Tuning an antibody against ribosomal protein L29

The target is 50S ribosomal protein L29 from Planctomycetota: MNLQSIPELENTRRKLSELEEAYTAAAERSFANAHIREATLTSLRELINQLKEEIARYEAHQPARREAARP

The starting binder is an antibody Fv with heavy and light variable domains: VH: QVQLVQSGAEVKKPGASVKVSCKASGYTSLTDEINWMRQAPGQGLEWMGWIVTVNAYATYADKFQGRVTFTLDTSISTAYMELSRLRSDDTAVYYCARIEYLEENFVTVILIWGQGTLVTVSS VL: DVVMTQSPLSLPVTLGQPASISCRSSQSLVNSNGDNLLHWYLQKPGQSPQLLIYLASNRLSGVPDRFSGSGSGTDFTLKISRVEAEDVGVYYCMQDEELPFTFGQGTKLEIK

Modelled complex:
């Protein structure tokens, strides 16, 4: 998904922060069931990576930033 | 206090599809797994698979692979199970159930069950 | 798939007497931490299953202490020290050590 506005960017950054906290909490837990642990951590990491890519794409395609990078 | 409320009973003909809904109320976690089981009349329980709510990633038991699809609508806290190409031996009560983490013993276990949805397949 | 075999499949019991249900798995249910990934559920007539015992021997909060679970590896037992009328239903063992998760066939407990 491509972010198209500052409000969307800020919402995505907030969600990313929440997901990273959830990942840290889950990774520190002890789980008896390895399949459930793997499903939980893998799902969080995949969504975290997706949001990081969306943010990076938005920041790279900002007109002001692209113009500054091409003096 | 989480509750799972399922859609009502369905009667279908062989070859049709059915879609059962499972709505969660109360607090839900980003890392919930919604499991689906079924129970044919007078028979035991059979696990069909699960869907992880954070990224909608579904895992299916091999027996149902290719005929069942799990989906989510997170805007209404609802999970769905769709079973296609129905046969008479698909007649069963279908349950959704949520895995819970029990901190005291560091275990995740299927704990919260929906009330069940009877699907009858008859010609 | 891990096969879960329960015995007996039908268990008529006199009120107030003990009951014992066996569950055997086709492979070890012990994880790398030494936990037995075996759980017991009760399905009362007309109801959804409810958890009684998790990790072979831990009673869920609110479950009466007349219920106890034991065993390890491949052989597990659920015991009821004194059967009450409310204990009627079908008991299932379930493993979640390996996908797909599998249940025993069920043991129907009845008051005779």
């Amino acid at each position: 998904m491509n972010l198209q506005s500052i409000p969307e960017l800020e919402n995505t950054r907030r969600k990313l922060s929440e997901l990273e906290e959830a990942y840290t909490a889950a990774a520190e837990r002890s789980f008896a069931n390895a399949h459930i642990r793997e499903a939980t951590l893998t799902s969080l990491r995949e969504l975290i990576n997706q949001l990081k890519e969306e943010i990076a794409r938005y920041e790279a395609h900002q007109p002001a930033r692209r113009e500054a990078a091409r003096p | 206090q989480v509750q799972l409320v399922q859609s009502g009973a369905e009667v279908k003909k062989p070859g049709a599809s059915v879609k059962v809904s499972c709505k969660a109320s109360g607090y839900t976690s980003l890392t919930d797994e919604i499991n689906w089981m079924r129970q044919a009349p007078g028979q035991g329980l059979e696990w069909m698979g699960w869907i992880v709510t954070v990224n909608a990633y579904a895992t299916y038991a091999d027996k149902f692979q290719g005929r069942v699809t799990f989906t989510l609508d997170t805007s209404i806290s609802t999970a769905y199970m769709e079973l296609s190409r129905l046969r008479s031996d698909d007649t069963a009560v279908y349950y959704c159930a949520r895995i819970e983490y029990l901190e005291e013993n560091f275990v995740t276990v299927i704990l919260i069950w929906g009330q069940g949805t009877l699907v009858t397949v008859s010609s | 798939d891990v096969v879960m075999t329960q015995s007996p499949l039908s268990l008529p019991v006199t009120l107030g007497q003990p009951a014992s249900i066996s569950c055997r798995s086709s492979q070890s249910l012990v994880n790398s931490n030494g936990d037995n990934l075996l759980h017991w559920y009760l399905q009362k007539p007309g109801q959804s299953p409810q958890l009684l015992i998790y990790l072979a021997s831990n009673r869920l909060s609110g479950v009466p202490d007349r219920f106890s679970g034991s065993g390890s590896g491949t052989d597990f037992t659920l015991k009821i020290s004194r059967v009450e009328a409310e204990d009627v239903g079908v008991y299932y063992c379930m493993q979640d050590e390996e996908l797909p998760f599998t249940f025993g066939q069920g043991t129907k407990l009845e008051i005779k």

Numbering runs sequentially along each chain, and binder residues are marked heavy or light. The site covers a target loop, R29 to N33, and helical surface that includes target H35, I36, A39, T40, S43, L44 and E46. Nothing here was measured: structures and outcomes alike come from computational prediction.

Q: How would heavy Y57K and heavy F106E together change the interaction with the target?

A: They are predicted to strengthen it, and both enter the running best. Heavy Y57 has no steady contact, whereas lysine just reaches target E46. Heavy F106 rests on target S30 and shares a backbone hydrogen bond with target A32; glutamate keeps only a slight touch on the serine. Heavy Y101 also loses its bond to that serine's backbone. Attraction between lysine and target E46 may help, but these contacts, mostly losses, explain the gain poorly.

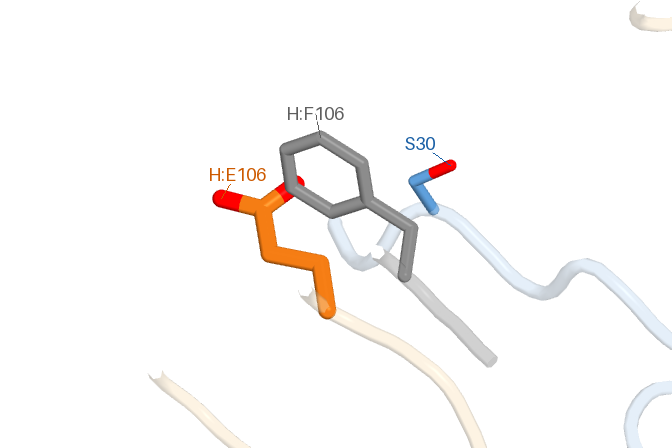
Heavy F106E beside target S30, with the old side chain gray, the new one orange and the target blue. Only one of the repeated predictions is pictured each time, with dashes for its possible hydrogen bonds; only those that persist from model to model count as bonds in the text.

Q: So if I introduce heavy I99R and light N33R, does binding go down?

A: Yes, predicted binding drops, and neither is kept. Light N33 only grazes the target loop, while arginine hydrogen-bonds to target S30 and lies against F31 and A32. Heavy 99 still meets target I36, but heavy T108 loses that contact, and heavy E33 loses its bond to target T40. A long, charged side chain may suit the hydrophobic isoleucine poorly, though either mutation could be responsible.

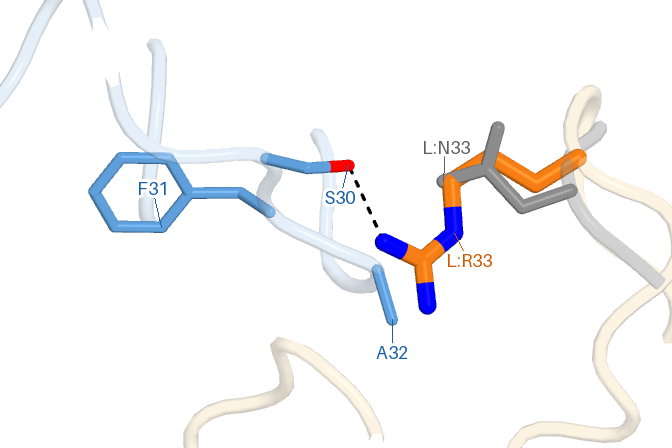
Light N33R with target S30, F31 and A32.

Q: Assume heavy W50Q and light L99G are introduced. Is binding predicted to drop?

A: Yes, it is predicted to drop sharply, so the running best stands. Heavy W50 covers target H35, I36 and A39, and light L99 presses on the same histidine. The mutant cannot be placed reliably, so its contacts are unknown. Removing both large hydrophobic side chains probably strips away central packing.

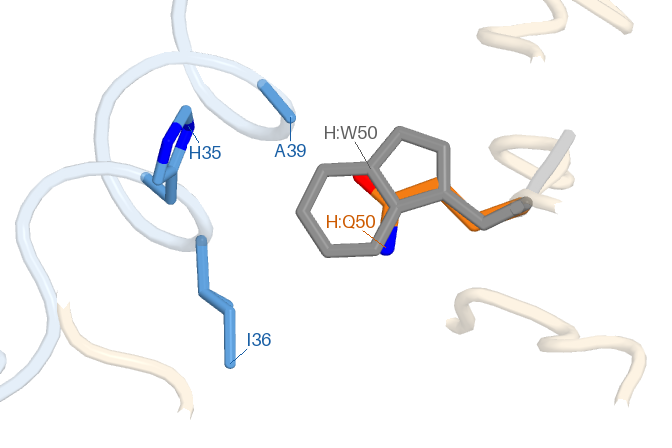
Heavy W50Q with target H35, I36 and A39.

Q: May I ask whether light E97I is bad news for binding?

A: No, the prediction is neither good nor bad, and the mutation is left out. Light E97 hydrogen-bonds to target H35 through its backbone, whereas isoleucine only brushes that residue. Heavy E106 meanwhile settles against target S30. The glutamate's charge seems dispensable at light 97.

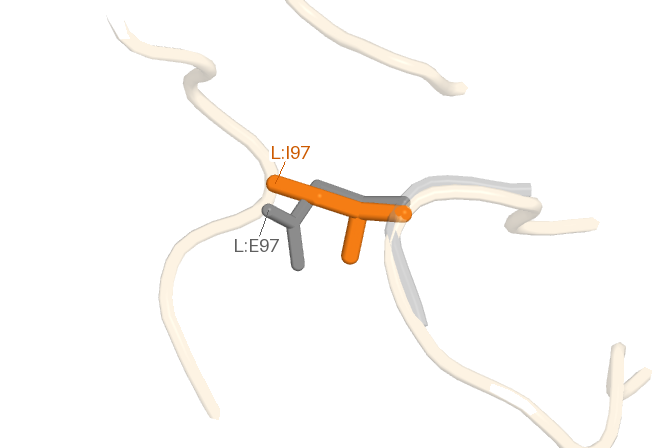
Light E97I, with no target residue near enough to draw.

Q: True or false: compared with the running best, heavy T108D changes binding very little.

A: False; predicted binding improves, and the mutation is carried forward. Threonine sits against target F31 and I36. Aspartate gives up the first contact, keeps the second and forms a salt bridge with target R29. As the only mutation it earns the credit, most likely because a short acidic side chain can pair with the arginine without adding bulk.

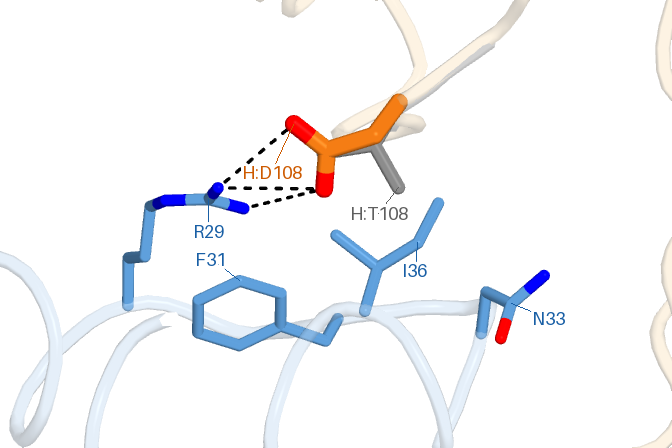
Heavy T108D with target R29, F31, N33 and I36.

Q: Tell me whether light E97R affects how the binder binds the target.

A: It doesn't appear to in the prediction, so glutamate stays. The backbone hydrogen bond to target H35 again gives way to a glancing contact. Acidic, hydrophobic and basic residues all fare alike here, suggesting that this side chain contributes little.

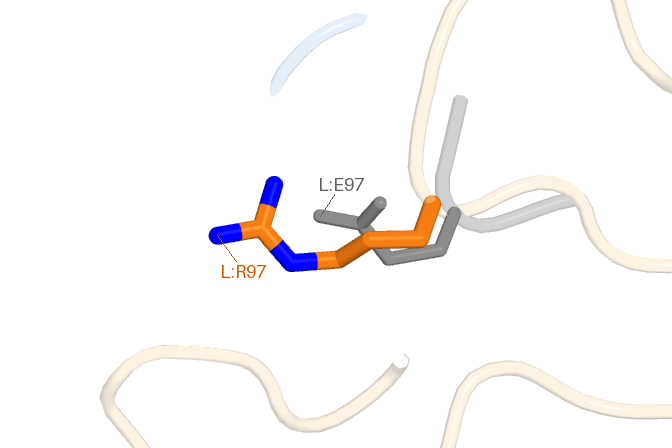
Light E97R, with no target residue within drawing range.

Q: How would heavy V54M with heavy D108Y change the interaction?

A: They are predicted to weaken it greatly, and both are dropped. Methionine meets target S43, L44 and L47, just as valine does. Tyrosine keeps the contact with target I36 and adds F31, but trades the salt bridge to target R29 for a hydrogen bond. Lost charge and added bulk at heavy 108 are plausible causes, although methionine may share the blame.

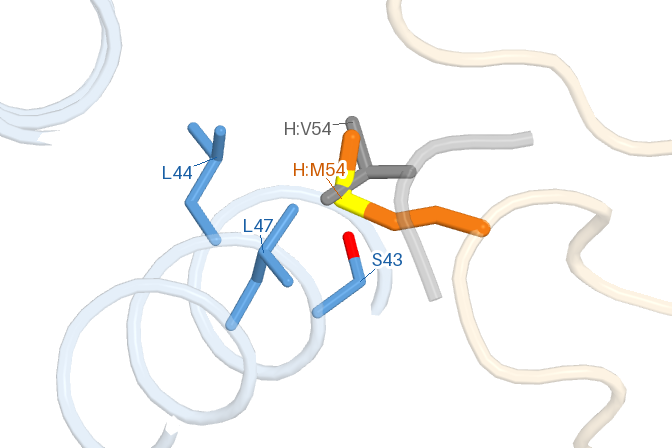
Heavy V54M with target S43, L44 and L47.

Q: Would you say that heavy E33I with heavy Y101D is bad news for binding?

A: No, it is predicted to be good news, and both join the running best. Heavy 33 exchanges a hydrogen bond to target T40 for faint contacts with target I36, A39 and T40. Heavy 101 goes from leaning on target R29 to skimming it.

Elsewhere, heavy K57 forms a salt bridge with target E46, and heavy E106 gains packing and a backbone hydrogen bond with target R29. Heavy V54 loses target L47, and heavy V107 loses target A32. The benefit may come from this wider resettling, and cannot be assigned to either mutation alone.

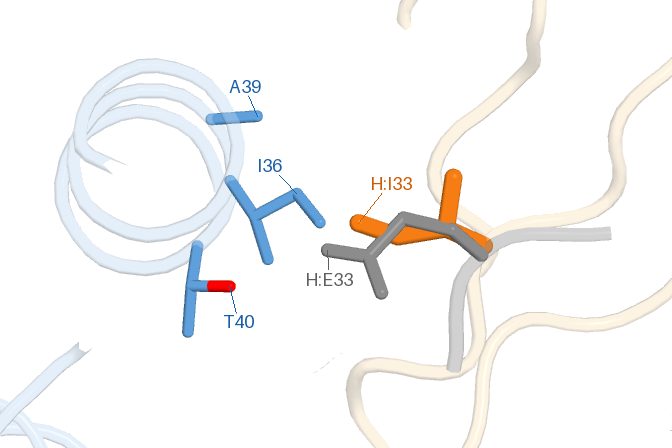
Heavy E33I with target I36, A39 and T40.

Q: Suppose heavy I99H is introduced. Is binding predicted to drop?

A: No, it is predicted to stay level, and isoleucine is retained. Both side chains rest on target I36. Heavy I33 also closes on that residue, and heavy E106 bonds to the backbone of target S30, without net benefit. Heavy 99 apparently tolerates a somewhat polar ring.

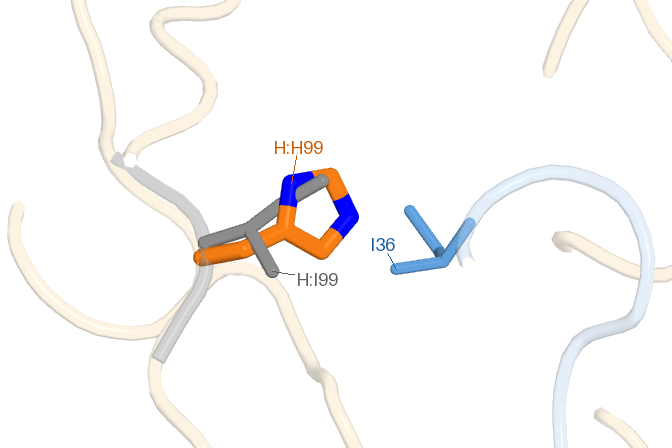
Heavy I99H with target I36.

Q: Is the pair light N31Y and light F101S bad news for binding?

A: Yes, it is bad news in the prediction, and the pair is set aside. Light N31 hydrogen-bonds to the backbone of target A32; tyrosine instead lies across target A32, N33 and A34. Light F101 grazes target N33, while serine has no steady contact. Heavy V52 and N55 gain contacts with target A39 and S43 respectively, and heavy E106 leaves target S30. The cost may lie in the lost hydrogen bond, or in removing a ring that could support the binder's own loops.

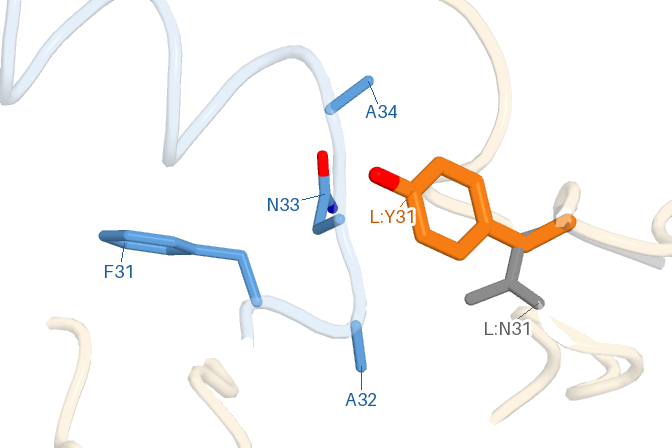
Light N31Y with target F31, A32, N33 and A34.

Q: True or false: heavy L30I with heavy D101E changes binding very little.

A: True, as modelled, and neither is adopted. Heavy 30 still skims target L19 and A22, and now L44 too. The longer acid at heavy 101 packs against target R29 and forms a salt bridge, while heavy E106 swaps packing for hydrogen bonds at target S30. Since heavy D108 already pairs with that arginine, another acidic partner may add little.

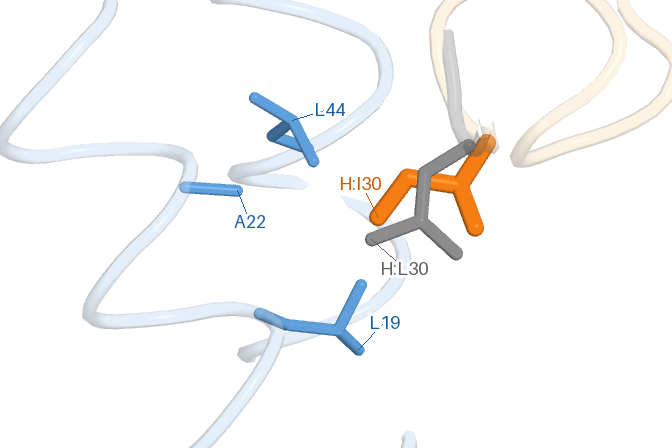
Heavy L30I with target L19, A22 and L44.

Q: Tell me whether heavy I99V with light E98L affects binding.

A: It doesn't appear to alter predicted binding, so the running best is unchanged. The smaller valine still reaches target I36, and light 98 stays at the fringe of target H35. Extra packing, by heavy I33 on target I36 and light L37 on target N33, brings no evident advantage.

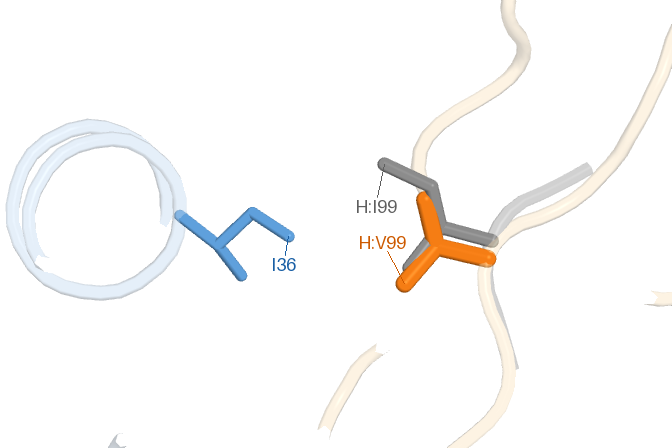
Heavy I99V with target I36.

Q: How would heavy V54L change the interaction?

A: It is expected to make little difference, and valine stays. Leucine keeps target S43 and L44 and extends to L19 and L47. However, heavy W50 loses target A39, heavy V52 loses target S43, and the salt bridge from heavy K57 to target E46 breaks. The gains and losses may cancel.

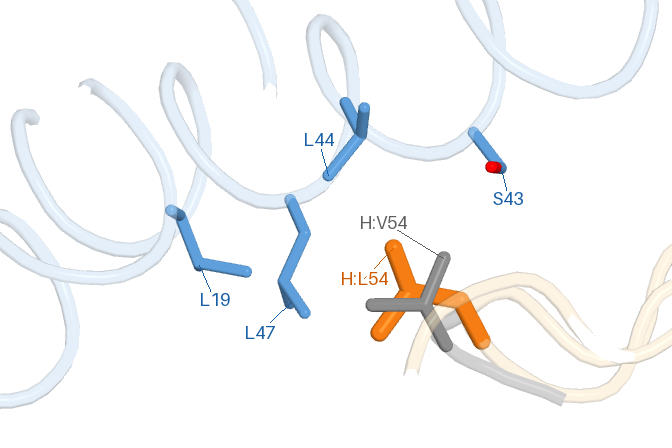
Heavy V54L with target L19, S43, L44 and L47.

Q: So if I introduce heavy L30I and heavy E106F, does binding go down?

A: No, computed binding holds steady, and neither is kept. Heavy 30 again makes only faint contacts. The restored phenylalanine lies against target R29 and S30 as glutamate does, but its backbone bonds to target A32 instead of R29. This hints that the first trial's gain owes more to heavy Y57K, though the surrounding sequence now differs.

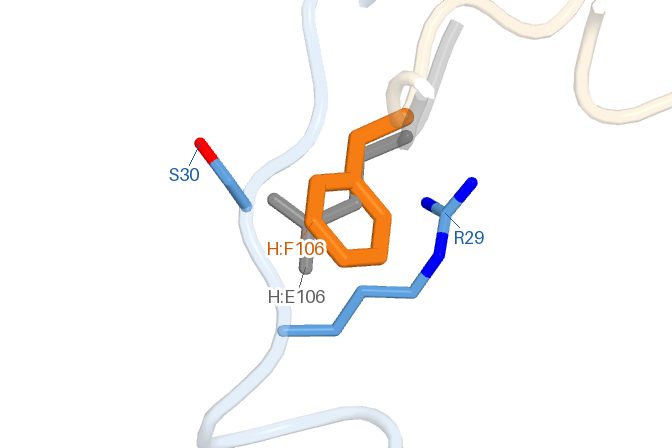
Heavy E106F with target R29 and S30.

Q: Assume heavy N55D and light E98S are introduced. Is binding predicted to drop?

A: No, it is predicted to stay level, and the pair is not carried forward. Heavy N55 touches target S43 and hydrogen-bonds to target E46. Aspartate bonds to the serine instead, perhaps offsetting repulsion from the nearby target glutamate. Light 98 scarcely meets target H35 before or after.

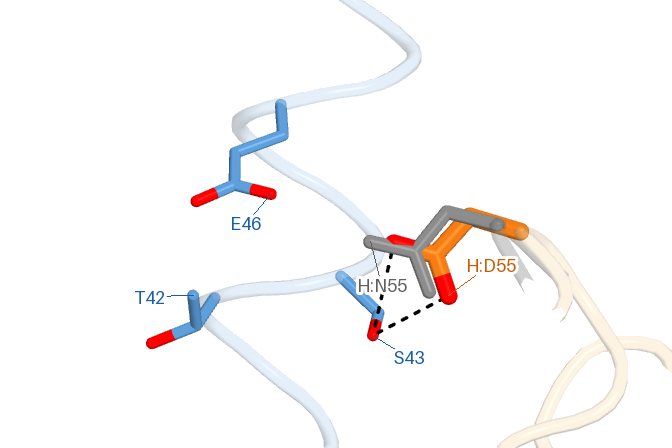
Heavy N55D with target T42, S43 and E46.

The overall best comes from the eighth trial and carries heavy E33I, Y57K, Y101D, F106E and T108D. It has a confidently modelled interface and is predicted to bind far better than the start.

Its sequence is: VH: QVQLVQSGAEVKKPGASVKVSCKASGYTSLTDIINWMRQAPGQGLEWMGWIVTVNAKATYADKFQGRVTFTLDTSISTAYMELSRLRSDDTAVYYCARIEDLEENEVDVILIWGQGTLVTVSS VL: DVVMTQSPLSLPVTLGQPASISCRSSQSLVNSNGDNLLHWYLQKPGQSPQLLIYLASNRLSGVPDRFSGSGSGTDFTLKISRVEAEDVGVYYCMQDEELPFTFGQGTKLEIK

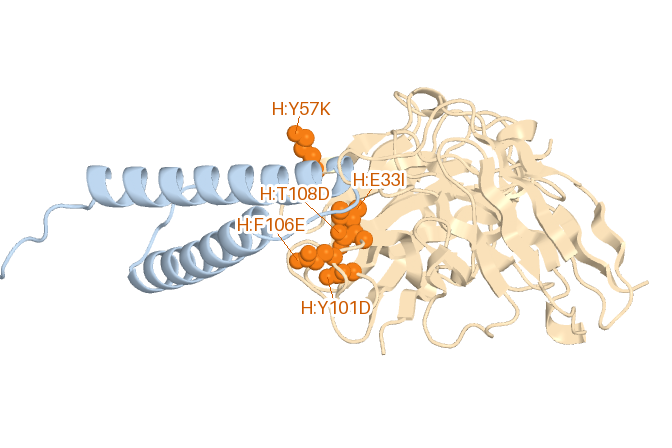
The final complex, with the target pale blue, the binder pale orange and side chains that differ from the start as orange spheres.

The predictions favor a hydrophobic center flanked by complementary charges. Heavy W50, heavy I99 and light L99 cover the patch around target H35 and I36, while the compact heavy T31, V52 and V54 follow the helix across target T40, S43 and L44. Target R29 is best served by a short acid at heavy 108, the clearest single gain, and target E46 pairs with lysine at heavy 57. Along the target loop, light N31 and the backbone of light D96 supply hydrogen bonds.

The predictions disfavor four paired changes: shrinking heavy W50 and light L99, enlarging heavy 54 while making heavy 108 aromatic, placing arginines at heavy 99 and light 33, and putting tyrosine at light 31 with serine at light 101. Light 97, light 98 and heavy 30 tolerate the substitutions tried, and extra contacts alone do not reliably improve predicted binding.